Engineer: How does a nanobody grip a surface where greasy leucines and aromatic rings lie among charged side chains and exposed backbone? The target is a muconolactone isomerase domain-containing protein from Chloroflexota.

Target sequence: MLYLVITTPLPGKPSEAQSDRQELWKWAAPLMDRGIIRDRYMYAKVGRGRMALFDVSSNEELHGYLSQWLEFVPAEMQVIPLMDSQAMMDYLASPTT

Starting nanobody: EVQLQASGGGLVQAGGSLRLSCAASGSNYDRIVMAWYRQSPGKERELVAKSLTTYPIYADSVKGRFTISNDAAKNTVDLQMNSLKPEDTAVYYCNAYFYKFSGNTIRAASVWGQGTQVTVSS

Modelled complex:
Amino acid sequence: MLYLVITTPLPGKPSEAQSDRQELWKWAAPLMDRGIIRDRYMYAKVGRGRMALFDVSSNEELHGYLSQWLEFVPAEMQVIPLMDSQAMMDYLASPTT
Amino acid sequence: EVQLQASGGGLVQAGGSLRLSCAASGSNYDRIVMAWYRQSPGKERELVAKSLTTYPIYADSVKGRFTISNDAAKNTVDLQMNSLKPEDTAVYYCNAYFYKFSGNTIRAASVWGQGTQVTVSS
């Protein structure tokens, strides 16, 4: 299941924030190698926010990873479940409701 | 709301020990991350120790001398300070980030406790 996670970091010192992000990237690297985090094109928005795609088995698994993220970089997060476009078409074509 | 109560400061001779304690109270959060900071006169506030579930983080100046520990059942974080030096003299602050998971959002806030003075005499 794919989830788009949009982060808005809480205010902090720039030097502490940079060190925290380096630790976050070290944590994230094996997850990216496993395809759990699909973070190819990050953007910076006001407040140095990020978007990341998570490919996980459940909402509980996602919240486990986000809880670990929050240990490194304090942030508010918006979680957007993504629906596969083919799965949506199959649902709409179903003969039942 | 989360409230922080810190205790355990005081005056101690160099080489001595102190234990600081910080308790978080309140029930309107799903997760809390707690830390200790300090501020010496004329300096900026600096991280001393941060309690993570995987491993603690320490400032280089306190590694091997200070130990952070948490009690998840009591929502407390303690800082055991051993082999104290005059350079450790500062106001020590407890800090928490607390998170509330609500539908498709995670809301966050930070709270600071009252400072507690630690004075290490030579």

Analyst: It must cover the grease without stranding polar groups. All structures and outcomes here are computed predictions, not laboratory measurements. Numbering is sequential along each chain, not an antibody scheme.

Engineer: Binder Thr54, in CDR2, has no steady contact. Is Thr54→Val expected to enhance or reduce affinity?

Analyst: It is expected to enhance it, and this design becomes the incumbent. Valine packs against target Trp27, Gln68 and Phe72. Trading a hydroxyl for a methyl probably suits that aromatic patch.

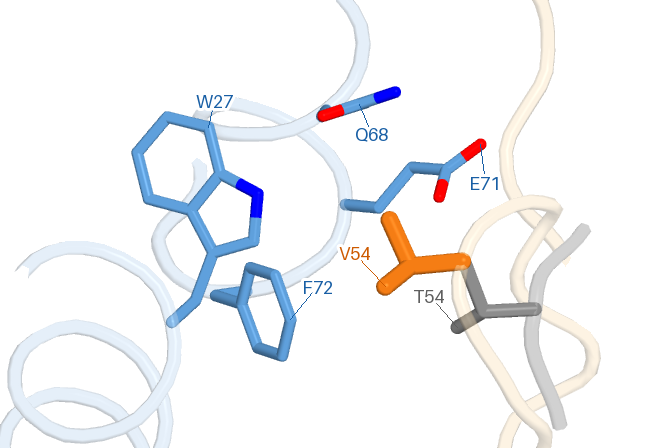
Thr54→Val beside target Trp27, Gln68, Glu71 and Phe72, with the old side chain gray, the new orange and target residues blue. Dashes in these pictures mark polar contacts in a single prediction; the text counts only contacts that most of the models share.

Engineer: In CDR1, binder Arg31 touches target Ser67, and Val33 touches target Glu71. In CDR3, Tyr97 rests on target Leu10 and Pro74. Do Arg31→Ile, Val33→Asp and Tyr97→Asp together improve or worsen binding?

Analyst: Predicted binding worsens sharply, with no reliable placement for the binder. Aspartates near a glutamate and nonpolar groups are plausible liabilities, but no replacement is isolated.

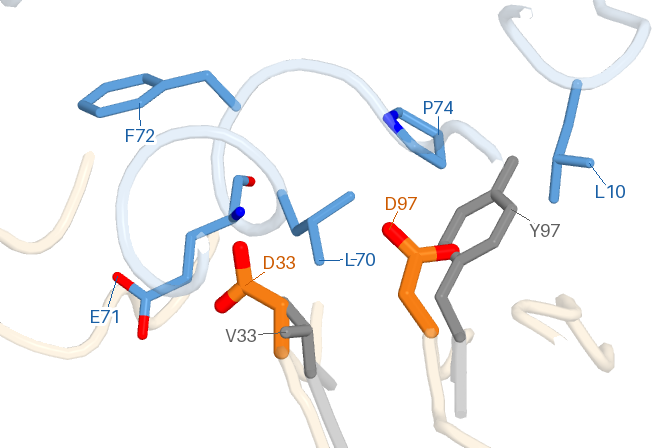
Tyr97→Asp and Val33→Asp, laid onto the earlier pose, near target Leu10, Glu71 and Pro74.

Engineer: Binder Ala108, in CDR3, touches target Leu10, and its backbone hydrogen-bonds to target Glu76. Would Ala108→Ser be a step backward?

Analyst: Yes, modelled binding worsens and the pose becomes uncertain. In this setting, the hydroxyl may not repay the cost of shedding water.

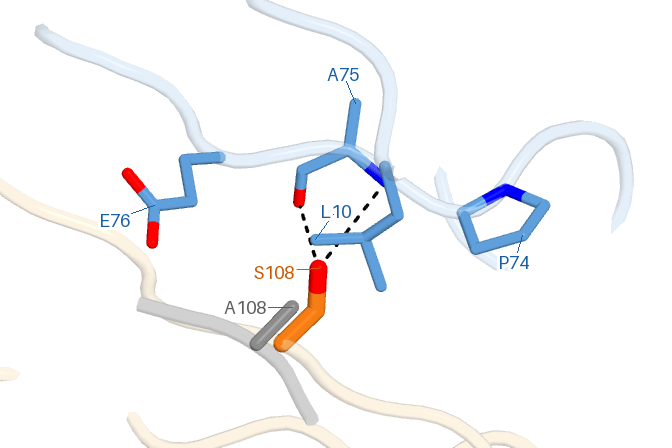
Ala108→Ser near target Leu10, Pro74, Ala75 and Glu76.

Engineer: Binder Tyr99, in CDR3, packs against target Leu70 and hydrogen-bonds to its backbone. What happens with Tyr99→Leu?

Analyst: Predicted binding falls steeply, and no convincing pose emerges. A branched aliphatic group may be a poor substitute for a flat ring with a polar edge.

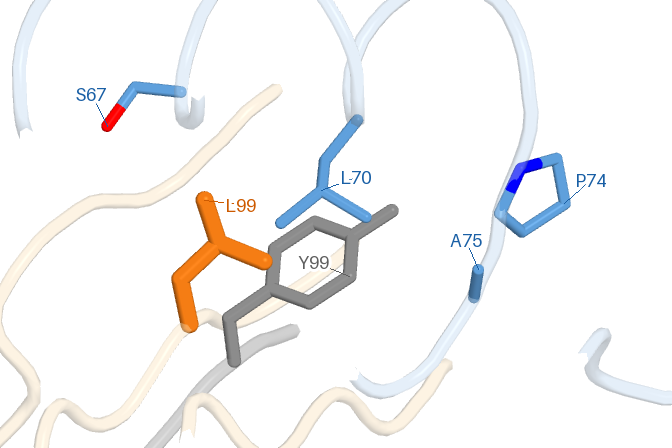
Tyr99→Leu near target Ser67, Leu70, Pro74 and Ala75.

Engineer: Binder Asn104, in CDR3, touches target Val79, and their backbones hydrogen-bond. Is Asn104→Thr expected to raise or lower affinity?

Analyst: Neither is expected, so the incumbent stays. The packing goes but the backbone bond survives, suggesting that the main chain matters more here.

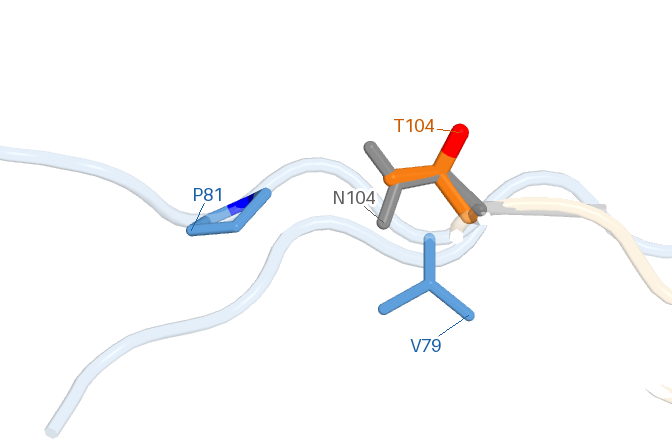
Asn104→Thr beside target Val79 and Pro81.

Engineer: Binder Tyr97 covers target Leu10 and Pro74. Further along CDR3, Ile106 packs on target Leu66, Leu70 and Met77, pairing backbones with the methionine, while Arg107 forms a salt bridge with target Glu76. Do Tyr97→Arg, Ile106→Leu and Arg107→Asn help or hurt?

Analyst: They hurt badly in the prediction, leaving no trustworthy pose. Asparagine cannot keep the salt bridge, and the packing may suffer too, but the blame cannot be divided.

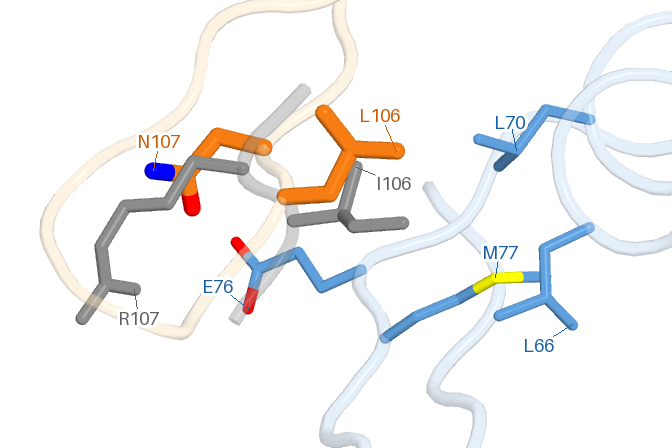
Ile106→Leu and Arg107→Asn near target Leu66, Leu70, Glu76 and Met77.

Engineer: Would Tyr97→His alone be a setback, given that tyrosine's contacts with target Leu10 and Pro74?

Analyst: No, it is a predicted step forward and the new incumbent. Histidine keeps Pro74 and releases Leu10. The smaller ring may fit more easily, though the contacts don't explain the gain.

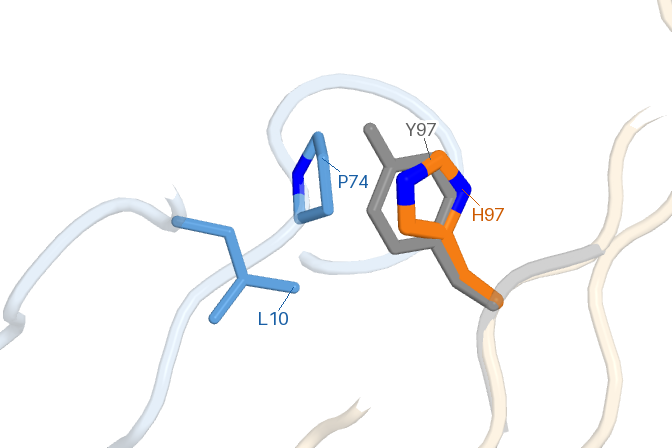
Tyr97→His beside target Leu10 and Pro74.

Engineer: Binder Ile106 sits on target Leu66, Leu70 and Met77, Ala108 meets target Leu10 and Glu76, and Ser110 has no lasting contact. What follows from Ile106→Tyr, Ala108→Ser and Ser110→Arg together?

Analyst: Predicted binding increases, and all three are carried forward. Tyr106 keeps the old contacts, reaches target Val79 and hydrogen-bonds to target His63. Ser108 packs on target Leu10, Pro74 and Ala75, bonding to the alanine's backbone. Arg110 lies against target Leu10 and bonds to target Pro11's backbone. Binder His97 also gains bonds to the backbone of target Leu70 and Glu71.

Pairing polar groups while extending the packing probably helps, but no replacement earns individual credit. Ser108 was unfavorable alone earlier, so it may depend on its neighbors or simply be outweighed by them.

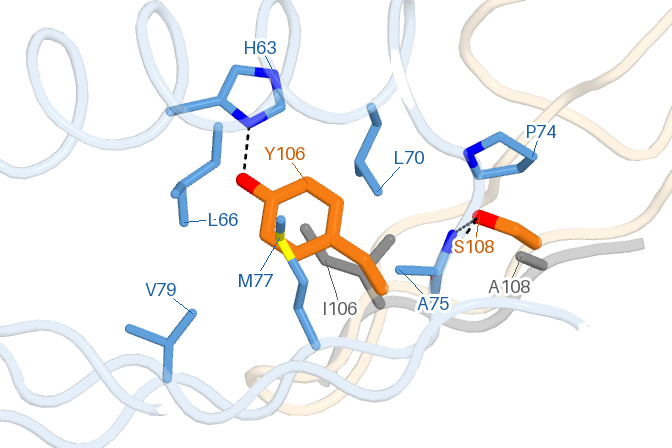
Ile106→Tyr and Ala108→Ser among target His63, Leu66, Leu70, Pro74, Ala75, Met77 and Val79.

Engineer: Binder Val33 touches target Glu71, Tyr106 spans target His63 and the nearby nonpolar patch, and Arg110 holds target Leu10 and Pro11. Are Val33→Thr, Tyr106→Ile and Arg110→Thr expected to enhance or reduce affinity?

Analyst: A large reduction is expected, with no dependable pose. Shortening positions 106 and 110 presumably forfeits their hydrogen bonds, though Thr33 could contribute too.

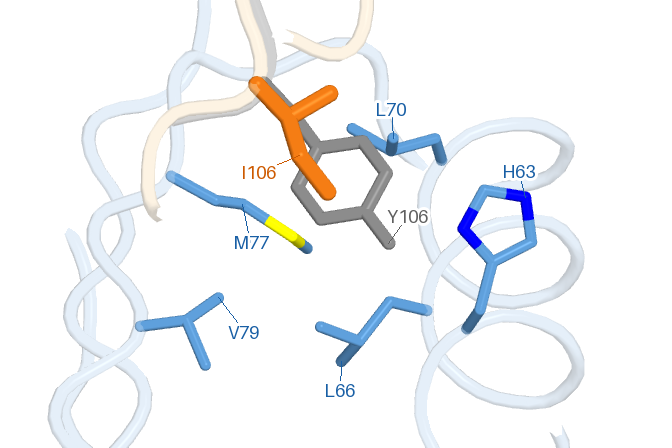
Tyr106→Ile near target His63, Leu66, Leu70, Met77 and Val79.

Engineer: Binder Tyr99 now hydrogen-bonds to target Ser67 and packs against it and target Leu70. Does Tyr99→His improve or worsen binding?

Analyst: It improves predicted binding, giving a new incumbent. Histidine keeps the packing without the hydrogen bond, while binder Arg31 and His97 gain packing on target Glu71. Together with the leucine result, this suggests that a ring matters more than the hydroxyl.

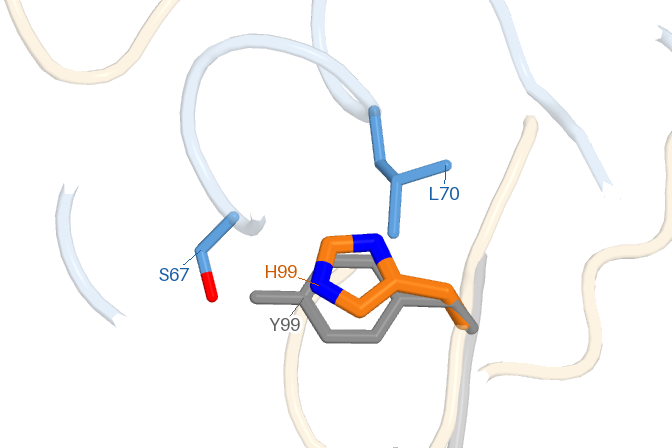
Tyr99→His beside target Ser67 and Leu70.

Engineer: Binder Tyr106 bonds to target His63 and covers target Leu66, Leu70, Met77 and Val79. Would Tyr106→Met be a step backward?

Analyst: Yes, a large one in the model, which cannot settle on a pose. Methionine stays greasy but lacks the rigid ring and hydroxyl, which this version of the loop may rely on.

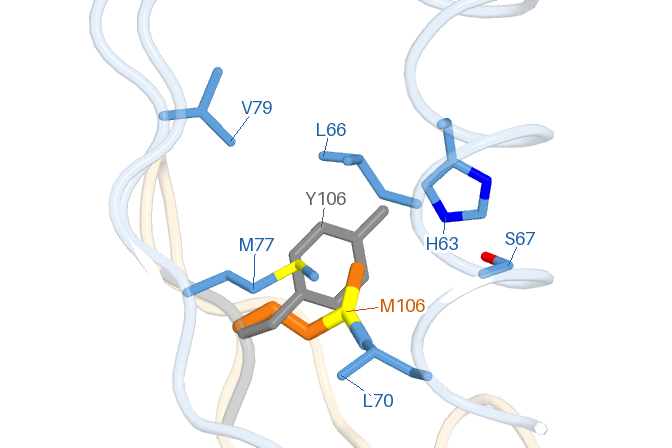
Tyr106→Met near target His63, Leu66, Leu70, Met77 and Val79.

Engineer: Binder Ser108 nestles against target Leu10, Pro74 and Ala75. What does Ser108→Arg do?

Analyst: Predicted binding drops heavily, with no credible placement. A space that accommodates alanine or serine probably has no room for arginine.

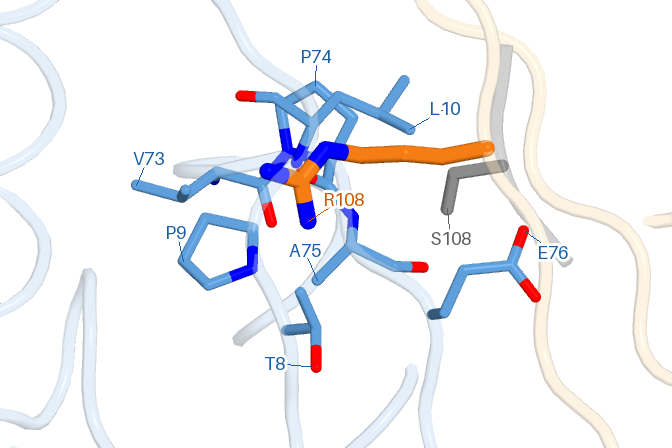
Ser108→Arg, laid onto the earlier pose, near target Leu10, Pro74, Ala75 and Glu76.

Engineer: Binder Phe101, in CDR3, packs on target His63 and Val79. Is Phe101→Arg expected to strengthen or weaken binding?

Analyst: It is expected to strengthen it, and becomes the incumbent. Arginine still packs on His63 and adds a hydrogen bond to it, plausibly a better match for a polar ring. Target Val79 loses binder positions 101 and 106 but gains packing from binder Asn104.

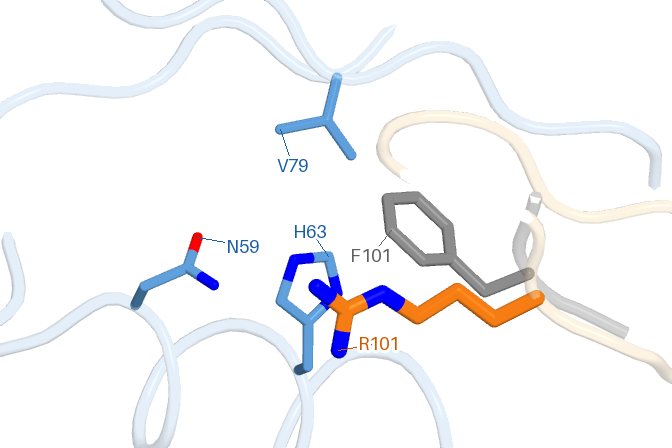
Phe101→Arg near target Asn59, His63 and Val79.

Engineer: Binder Leu52, in CDR2, touches target Glu71 and Phe72. Does Leu52→Val help or hurt?

Analyst: It looks neutral in the prediction, so leucine stays. Valine keeps only Phe72, suggesting that this position's contact with Glu71 is dispensable.

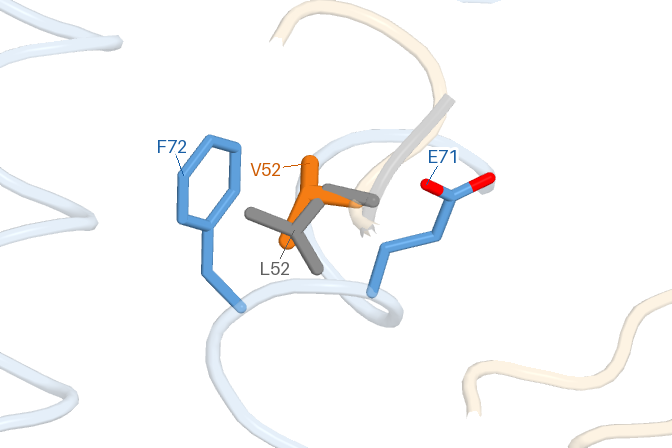
Leu52→Val beside target Glu71 and Phe72.

Engineer: Binder Thr105, in CDR3, only grazes target Met77. Would Thr105→Glu be a setback?

Analyst: Yes, modelled binding is far worse. The binder docks differently, with the glutamate against target Pro11. The slight original contact doesn't explain so large an effect.

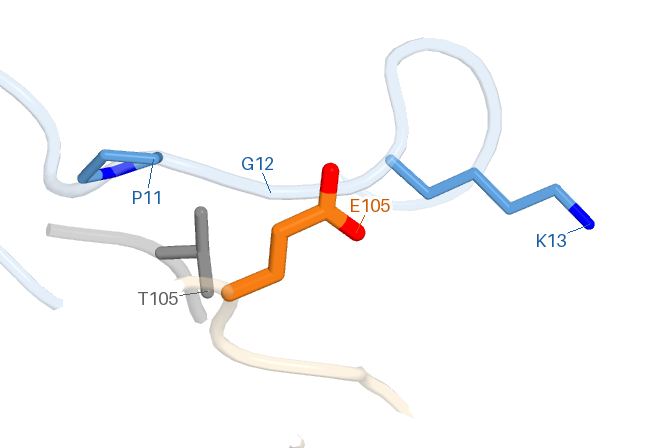
Thr105→Glu near target Pro11, Gly12 and Lys13, with the old binder laid onto the new pose.

Engineer: With binder Leu52 resting on target Glu71 and Phe72, what happens on introducing Leu52→Phe?

Analyst: Predicted binding decreases greatly. Phenylalanine touches both residues and adds target Gln68, but in a different pose. The ring may be too bulky for the original arrangement, despite its extra contact.

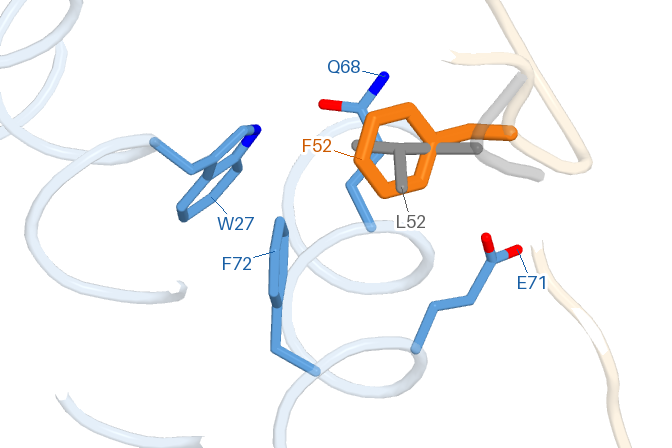
Leu52→Phe near target Trp27, Gln68, Glu71 and Phe72, with the old binder laid onto the new pose.

Engineer: Which design comes out best overall?

Analyst: The one carrying Thr54→Val, Tyr97→His, Tyr99→His, Phe101→Arg, Ile106→Tyr, Ala108→Ser and Ser110→Arg. It is predicted to bind far better than the start, with a confidently modelled interface.

Final sequence: EVQLQASGGGLVQAGGSLRLSCAASGSNYDRIVMAWYRQSPGKERELVAKSLTVYPIYADSVKGRFTISNDAAKNTVDLQMNSLKPEDTAVYYCNAHFHKRSGNTYRSARVWGQGTQVTVSS

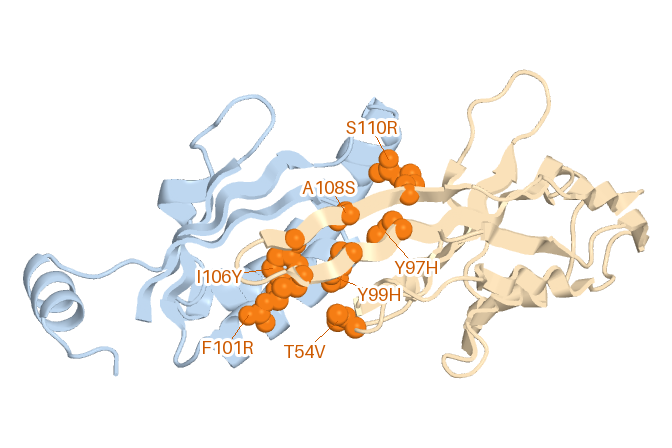
The whole final complex, target pale blue and binder pale orange, with side chains that differ from the start as orange spheres.

Engineer: So what does this target want from a binder?

Analyst: The predictions favor modest aliphatic side chains at binder positions 52 and 54, against target Phe72 and its neighbors. In CDR3 they favor histidines at 97 and 99 around target Leu70, arginine at 101 for target His63, and tyrosine at 106, spanning that histidine and the nonpolar patch. Position 108 should stay small, with serine favored only in the company of Tyr106 and Arg110.

The favored design also keeps backbone pairing from binder 104 and 106 to target Val79 and Met77, and salt bridges from binder Arg31 and Arg107 to target Glu71 and Glu76. The predictions argue against bulk at 52 or 108, leucine at 99, methionine at 106 and glutamate at 105.